# Substitutions in a nanobody against an elongation factor Tu-type domain

The target was the elongation factor Tu-type domain-containing protein from Candidatus Poseidoniales.

Target sequence: MNQIILGFSVEPNSEVKESLNQGDDSVTWIGGDIIYHIIDQFEEWKEKTKEDMDAAARENLVYPGKLLYLENHTFRNKGPAIVGMRVLGGRVHLGQRLMKLDGTPVGQVKSLRSRASEDLKEAKQGEEIAVAVMGPTVGRHIEELDEFYVDIPESHVPRLAKVELTELEKEILEDIVRLHRKDDHFWGRRHVG

Starting nanobody, numbered sequentially along the chain: EVQLVESGGGLVQPGGSLRLSCTTSTSISSFDAVGWYRQAPGKQRELVASIWNTGFLNYADSMKGRFTISRDNARNTVFLEMNNLTTEDTAVYYCNALRFEWDAGTVDYWGQGTQVTVSS

Structure prediction before any mutation:
Amino acid sequence: MNQIILGFSVEPNSEVKESLNQGDDSVTWIGGDIIYHIIDQFEEWKEKTKEDMDAAARENLVYPGKLLYLENHTFRNKGPAIVGMRVLGGRVHLGQRLMKLDGTPVGQVKSLRSRASEDLKEAKQGEEIAVAVMGPTVGRHIEELDEFYVDIPESHVPRLAKVELTELEKEILEDIVRLHRKDDHFWGRRHVG
Amino acid sequence: EVQLVESGGGLVQPGGSLRLSCTTSTSISSFDAVGWYRQAPGKQRELVASIWNTGFLNYADSMKGRFTISRDNARNTVFLEMNNLTTEDTAVYYCNALRFEWDAGTVDYWGQGTQVTVSS
């Protein structure tokens, strides 16, 4: 979630300064002594934020997601594995790749089907779906009660900081980034364009 | 009653090409996936390629680049184009359709198979 703080004739407090100094791109400060400059900067921020959200939609930006493999919902063990999952947070979309919470790749989502037997392009928090995943074998690579992240391409991470995410989506994204940074300290920071 | 009928098998020389067809008695879109398996003498049946109702394709690693799966929804037909065939491709090729239902689980439907023989 992008946040903005407006300050007229004041300085940011130490908490805000710390966030800005640590390079937290999710927080923007606009301040000054002339009120119409603050208004202009806020309007520019609104327009830029809207443009970033529109661009993300056009480029099929991969949003964070976390899923739970439900008990007693194994419909096929492999080729592909078809299992019931609940979206714990964020979302999952056809064609995305899943990974375990430790970062181990699991496979690509080939289909999503609701409990009402509707084919879905996307499932969101709270939904229960049958997920067909090519790659894993139940009992070898994945098991009931396993949790998964949607694996986010590294280049999408800076762009996700510019779009509106829920608090839970932000937490999931931070977890995914932290996970990748165990092996690559700069993961998700190298794209500036 | 779901029926899958294969055609296009036959005898071909090494390096040659064949195109297999599988016609389904119901709409291809009624299945989650339709594809091809093969079974050589004395070996287990193995996946060759599949095409999903979502549009995604899946190929066994050894067939990638030589085989192409495609479909014609209007004719309820799935094709397998096989190029650069070798004697190791000799097998019975089976059409398979996969259907999943929450209440019934998964069901696999199989054709009777079409023989492909690659021989000098």
């Amino acid at each position: 979630m992008n946040q903005i703080i407006l300050g007229f004739s004041v300085e940011p407090n130490s908490e805000v300064k710390e966030s800005l100094n640590q390079g937290d791109d999710s927080v923007t400060w606009i301040g000054g002594d002339i009120i119409y400059h603050i208004i202009d900067q806020f309007e520019e921020w609104k327009e830029k934020t809207k443009e970033d959200m529109d661009a993300a939609a056009r480029e099929n930006l991969v949003y964070p997601g976390k899923l739970l493999y439900l008990e007693n919902h194994t419909f096929r063990n492999k080729g592909p594995a078809i299992v019931g999952m609940r979206v714990l947070g964020g979302r999952v979309h056809l064609g995305q790749r899943l990974m375990k919470l430790d970062g181990t790749p699991v496979g690509q989502v080939k289909s999503l089907r609701s409990r009402a037997s509707e084919d879905l392009k996307e499932a969101k928090q709270g939904e229960e779906i049958a997920v067909a995943v090519m790659g894993p074998t139940v009992g070898r690579h994945i098991e009931e009660l396993d949790e998964f992240y949607v694996d986010i391409p590294e280049s999408h991470v800076p762009r996700l900081a510019k779009v509106e995410l829920t608090e839970l989506e932000k937490e999931i994204l931070e977890d995914i980034v932290r996970l990748h940074r165990k092996d690559d300290h700069f993961w998700g920071r190298r794209h500036v364009g | 009653e779901v029926q899958l009928v294969e055609s296009g098998g036959g005898l071909v020389q090494p390096g040659g090409s064949l195109r297999l067809s599988c016609t389904t008695s119901t709409s291809i879109s009624s299945f989650d996936a339709v594809g091809w398996y093969r079974q050589a003498p004395g070996k287990q049946r193995e996946l060759v390629a599949s095409i999903w109702n979502t549009g995604f394709l899946n190929y066994a690693d050894s067939m990638k680049g030589r085989f192409t799966i495609s479909r014609d929804n209007a004719r309820n037909t799935v094709f397998l184009e096989m190029n650069n065939l070798t004697t190791e491709d000799t097998a019975v090729y089976y059409c398979n359709a996969l259907r999943f239902e929450w209440d019934a689980g998964t069901v696999d439907y199989w054709g009777q198979g079409t023989q492909v023989t690659v021989s000098s």

Every structure and binding outcome described here came from computational prediction, and none was measured.

## Step 1: T106E

Per the model, T106E in CDR3 probably impaired recognition of the target severely. The binder's Thr106 had hydrogen-bonded to the backbone of target Phe75 and rested against Phe75 and Arg76. Glutamate might have paired with that arginine, but the variant could not be placed reliably, perhaps because a long, charged side chain could not reproduce threonine's close fit. The starting design remained the incumbent.

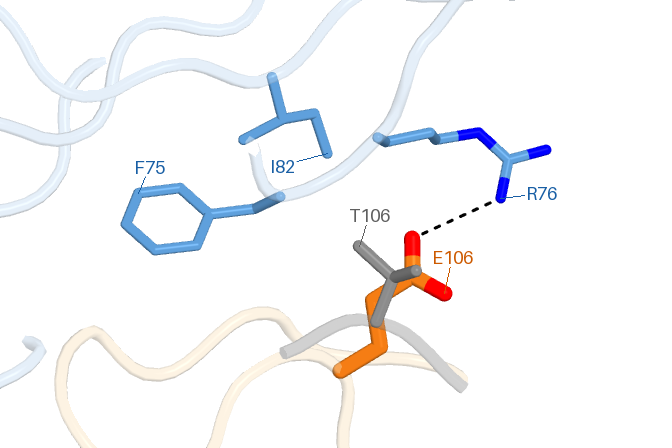
T106E beside target Phe75, Arg76 and Ile82, with the old side chain gray, the new one orange and target residues blue. Dashes in these pictures mark polar contacts in a single prediction; a bond that most other predictions lack is treated as absent in the text.

## Step 2: N53K, F100W and T106L

Variant N53K/F100W/T106L showed a large loss in predicted affinity and was dropped. Binder Asn53 had hydrogen-bonded to target Asp119, while binder Phe100 lay against target Phe75, Ile82, Arg113 and Ala130. Tryptophan may have crowded that patch, and leucine lacked the hydroxyl of Thr106, but no dependable complex emerged and the blame could not be divided.

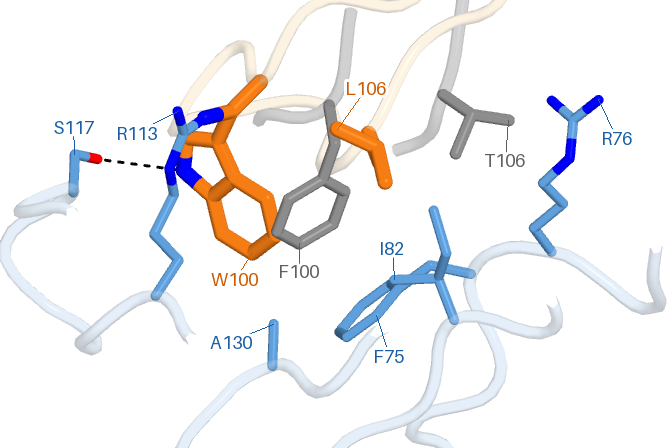
F100W and T106L near target Phe75, Arg76, Ile82 and Arg113.

## Step 3: W52F, N53P and T54N

The W52F/N53P/T54N variant was expected to bind more tightly than the incumbent, and replaced it. In CDR2, Phe52 kept tryptophan's contacts with target Pro80 and Lys110, exchanging Ser111 and Ala132 for Met134. Pro53 gave up the hydrogen bond to target Asp119. Asn54 still bonded to the backbone of target Lys110, without threonine's packing against Leu94 and Ser111. These contacts did not explain the gain, although proline may have stiffened the loop usefully.

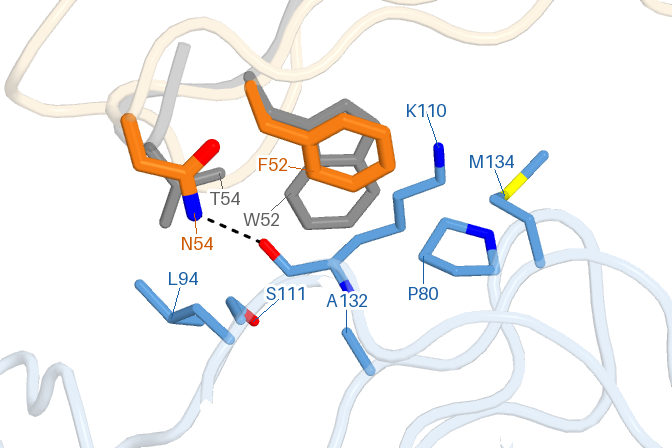
W52F and T54N among target Pro80, Leu94, Lys110, Ser111 and Met134.

## Step 4: F52L

What F52L did to modelled binding was strengthen it, and the substitution was carried forward. Leu52 retained only Pro80 of the ring's target partners, but the nanobody shifted its seat. Binder Leu47 now met target Gly79, binder Ser50 hydrogen-bonded to that glycine's backbone, and binder Pro53 reached target Arg113. Binder Asp32 also escaped the like charge of target Asp119. The smaller side chain apparently allowed a better overall fit, worth the loss of packing against target Gly95 and between binder Leu98 and target Pro80.

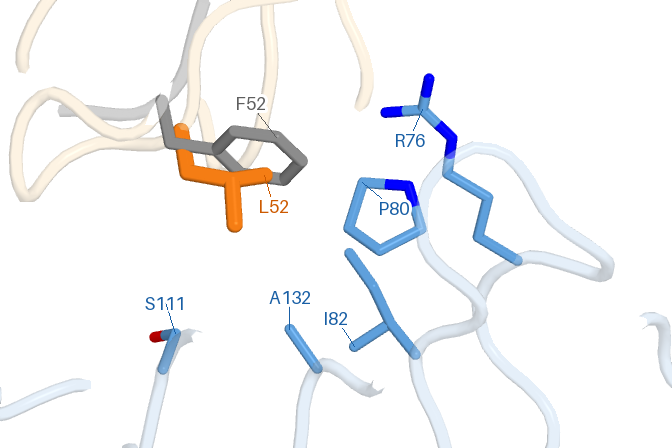
F52L near target Pro80, Ile82, Ser111 and Ala132, with the old binder laid onto the new pose.

## Step 5: L52V

According to the model, L52V probably damaged recognition badly, so leucine stayed. Leu52 had touched target Pro80, whereas the valine variant found no convincing placement. Valine is shorter and branches next to the backbone, so it may have fallen short of the proline or strained CDR2.

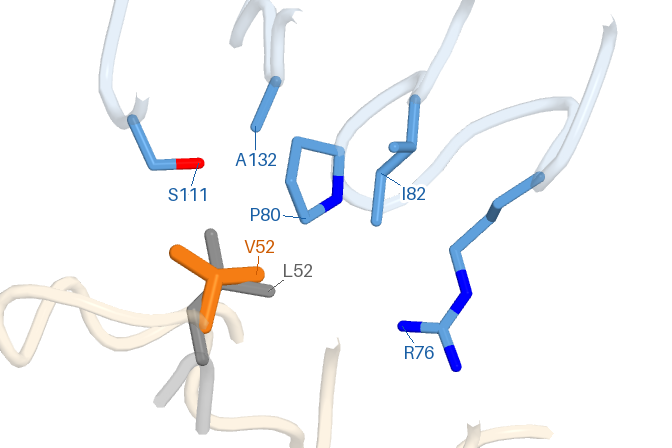
L52V near target Pro80, Ile82, Ser111 and Ala132.

## Step 6: E101R

Variant E101R showed essentially no change in computed affinity, and the incumbent stood. Both glutamate and arginine at this CDR3 position merely grazed target Phe75. Tolerance of a full charge reversal suggested that the side chain contributed little to the interface.

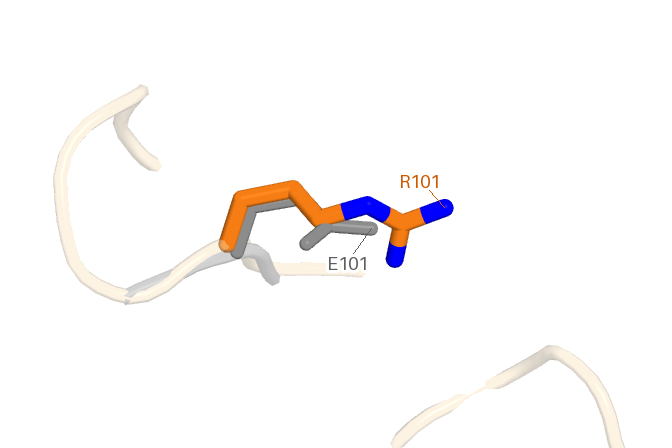
E101R, with no target residue near enough to be drawn.

## Step 7: D32E, F100Y and T106F

The D32E/F100Y/T106F variant was predicted to bind far less tightly than the incumbent and was discarded. Asp32 in CDR1 had formed a salt bridge with target Arg113, and binder Phe100 and Thr106 had both leaned on target Phe75. All three side chains grew, and tyrosine brought a hydroxyl to a largely nonpolar patch. Crowding was plausible, but the complex was too uncertain to show it.

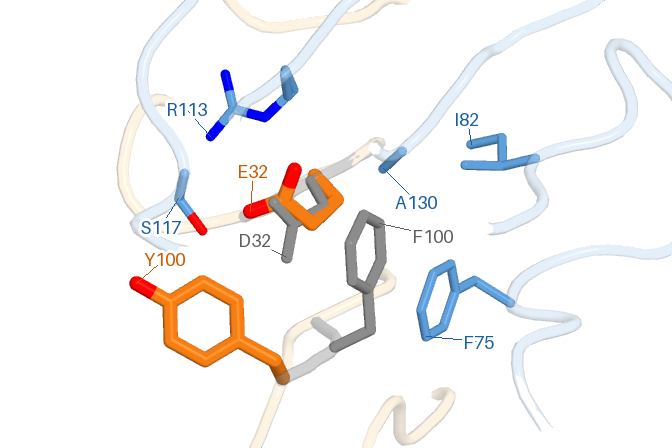
F100Y and D32E near target Phe75, Ile82 and Arg113, with the variant laid onto the earlier design's pose.

## Step 8: F56L

What F56L did to predicted binding was weaken it sharply, and Phe56 was kept. This CDR2 ring had spanned target Pro80, Lys110 and Met134, while leucine reached only Lys110. Binder Pro53 also lost target Arg113, and binder Trp102 lost its backbone hydrogen bond to target His73. The broad ring therefore seemed to steady the interface well beyond its own neighbours.

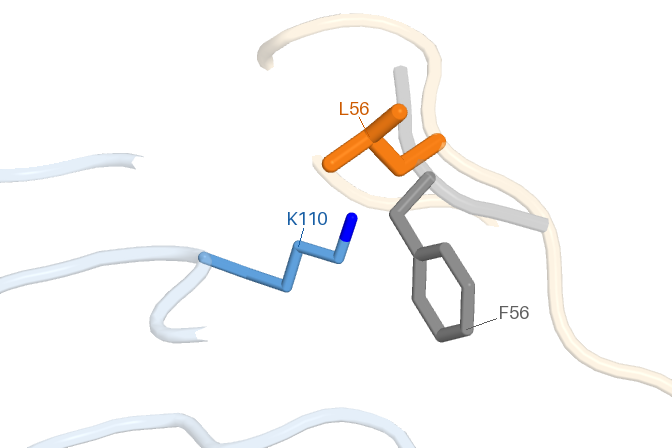
F56L beside target Lys110, with the old binder laid onto the new pose.

## Step 9: P53L, N54Y and N58L

Per the model, P53L, N54Y and N58L together probably impaired recognition greatly, and none was retained. In the incumbent, Pro53 touched target Arg113, while Asn54 and Asn58 hydrogen-bonded to the target backbone at Lys110 and Gly79, respectively. The variant had no trustworthy binding mode. Losing both amides and the proline's rigidity could have unsettled CDR2, though the individual effects were not separable.

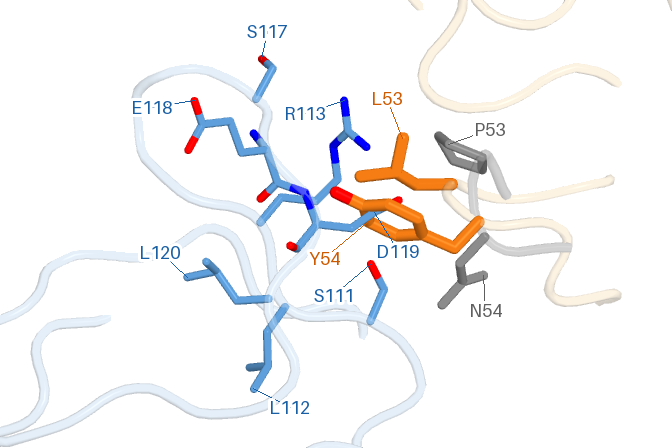
N54Y and P53L near target Ser111, Arg113 and Asp119, with the variant laid onto the earlier design's pose.

## Step 10: N54W

Variant N54W suffered a steep loss in predicted affinity, leaving the incumbent in place. Asparagine's hydrogen bond to the backbone of target Lys110 gave way to a poorly defined complex. An indole was presumably too bulky for a position where a small polar group had approached the target's main chain.

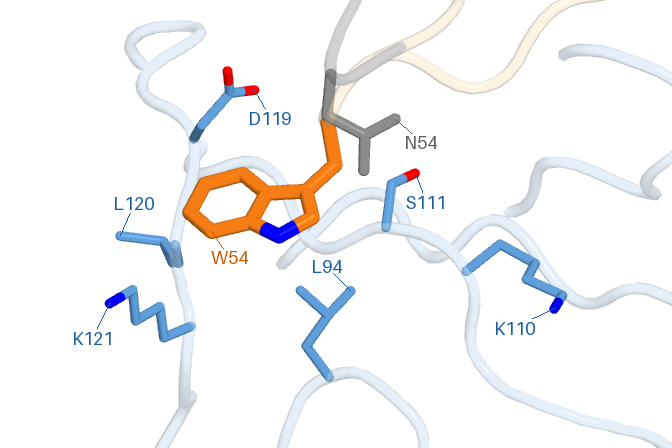
N54W among target Leu94, Lys110, Ser111 and Asp119.

## Step 11: S50D, F56W and W102V

The S50D/F56W/W102V variant was expected to bind much more weakly than the incumbent and was set aside. Binder Trp102 had nestled among target Leu70, His73, Phe75, Gly84, Arg115, Glu128, Ile129 and Ala130, hydrogen-bonding to His73. Valine could hardly have filled that space. However, the substitutions also removed Ser50, which bonded to target Arg76 and Gly79, and enlarged the ring at 56. With no reliable structure, the cause stayed open.

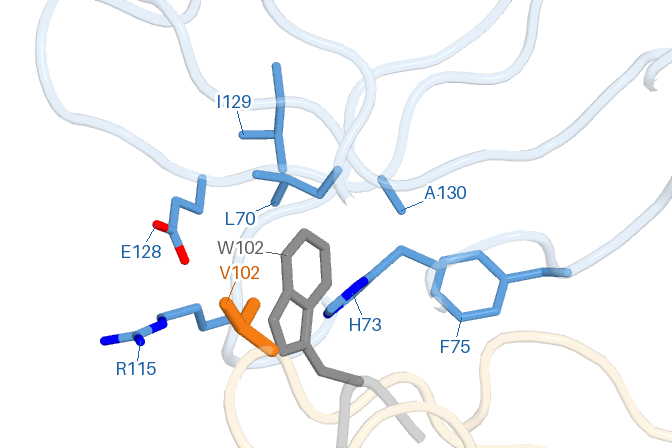
W102V among target Leu70, His73, Phe75, Arg115 and Ile129.

## Step 12: L98A

The effect of L98A on computed binding was to strengthen it, making this variant the incumbent. Leu98 in CDR3 had lain against target Arg76, whereas alanine made no lasting contact. Binder Thr106 traded its packing against target Phe75 for a hydrogen bond to that residue's backbone, while binder Leu52 and Phe100 eased away from target Pro80 and Ala130, respectively. Removing bulk may have let CDR3 settle more comfortably around Arg76.

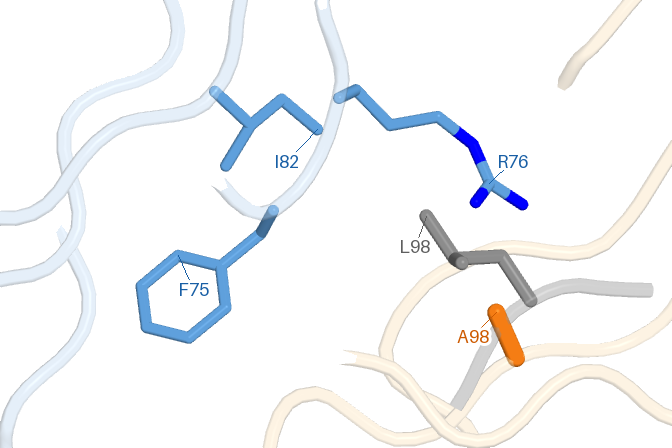
L98A beside target Phe75, Arg76 and Ile82.

## Step 13: F100A

In the model, F100A probably cost the binder much of its recognition of the target, so Phe100 stayed. The ring had covered target Phe75, Arg76 and Ile82, and alanine kept only Phe75. Binder Trp102 lost its contact with target Leu70 and a hydrogen bond to His73, and binder Thr106 lost its bond to Phe75. New contacts from binder Ser29, Asp32 and Ala33 did not compensate, suggesting that the ring braced the rest of CDR3.

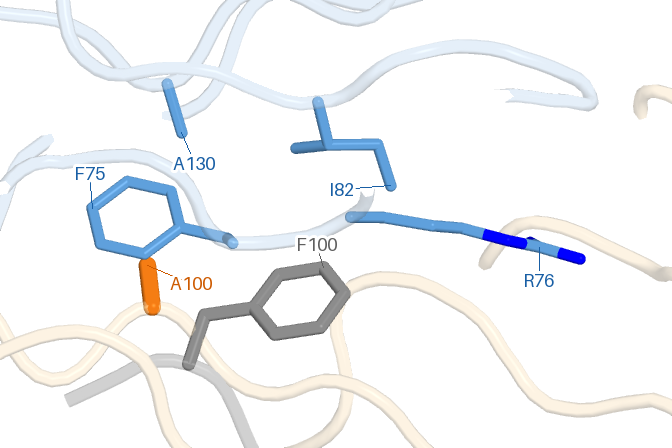
F100A beside target Phe75, Arg76, Ile82 and Ala130.

## Step 14: W102Y

Variant W102Y gave a large drop in modelled affinity and was not kept. Tryptophan's extensive contacts around target His73, Phe75 and Arg115 had no credible counterpart in the variant, whose placement was uncertain. Aromatic character alone seemed insufficient, and the site likely needed the indole's breadth or hydrogen-bonding geometry.

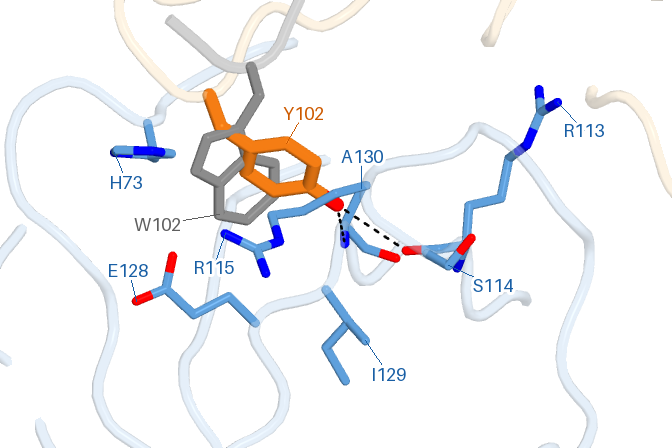
W102Y among target His73, Arg115, Glu128, Ile129 and Ala130.

## Step 15: N54T

The N54T variant was predicted to bind far less tightly than the incumbent, which kept Asn54. Restoring the original threonine preserved the hydrogen bond to the backbone of target Lys110 and added packing against Ser111, while binder Leu52 regained target Pro80. The contacts thus offered no explanation, but this single reversion showed a preference for asparagine in the current background.

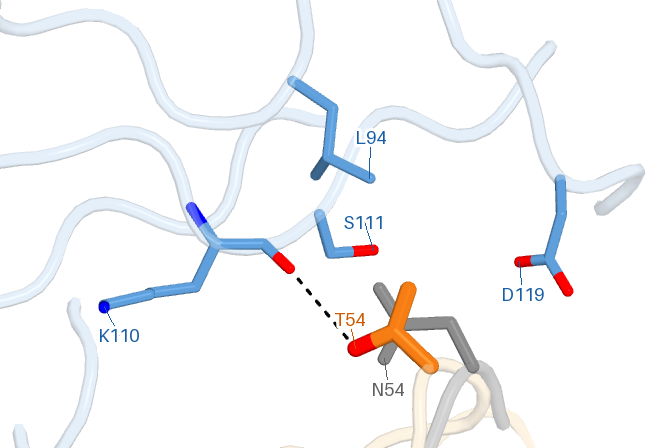
N54T near target Leu94, Lys110, Ser111 and Asp119.

## Step 16: D32N, L52F and A104G

What D32N, L52F and A104G did to predicted binding was weaken it greatly, and the incumbent held. Asn32 lacked the charge for the salt bridge to target Arg113. Leu52 had only brushed the target, but phenylalanine there had already fared worse in step 4. Ala104 had no stable target partner, though glycine could have loosened CDR3. The complex was ill defined, and any of these might have contributed.

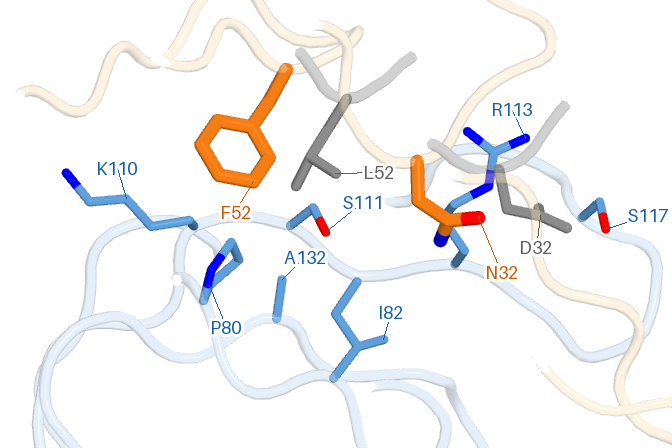
L52F and D32N near target Pro80, Ile82, Lys110 and Arg113.

## The final design and what the target wants

The best design came from step 12 and carried W52L, N53P, T54N and L98A. Its interface was modelled with confidence, and it was predicted to bind far better than the starting nanobody.

Final sequence: EVQLVESGGGLVQPGGSLRLSCTTSTSISSFDAVGWYRQAPGKQRELVASILPNGFLNYADSMKGRFTISRDNARNTVFLEMNNLTTEDTAVYYCNAARFEWDAGTVDYWGQGTQVTVSS

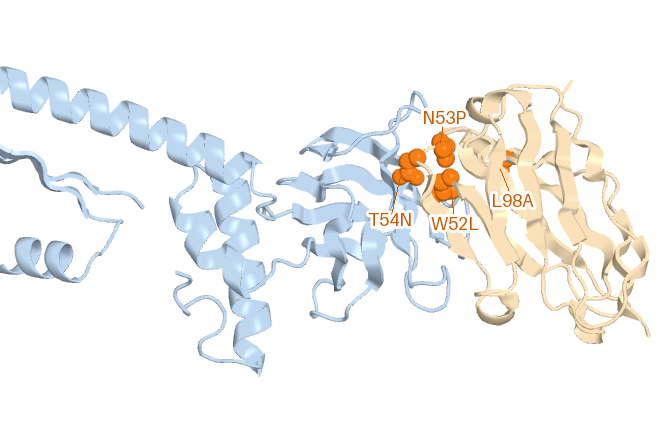
The whole final complex, with the target pale blue, the binder pale orange and side chains that differ from the start as orange spheres.

The predictions favored an interface carried by three aromatic binder residues: Trp102 in the site around target His73, Phe100 on target Phe75, Arg76 and Ile82, and Phe56 across target Pro80, Lys110 and Met134. Shrinking any one was costly. They also favored asparagine at 54 against the backbone of target Lys110, a medium-sized leucine at 52 and a small alanine at 98.

The best design also paired Asp32 and Pro53 with target Arg113, and Asn58 and Thr106 with the target backbone, although these positions were tested mostly in combination. The predictions argued against glutamate at 106, valine or phenylalanine at 52, and threonine or a large aromatic at 54. Overall, they favored keeping the aromatic anchors and short polar contacts while trimming bulk at 52 and 98.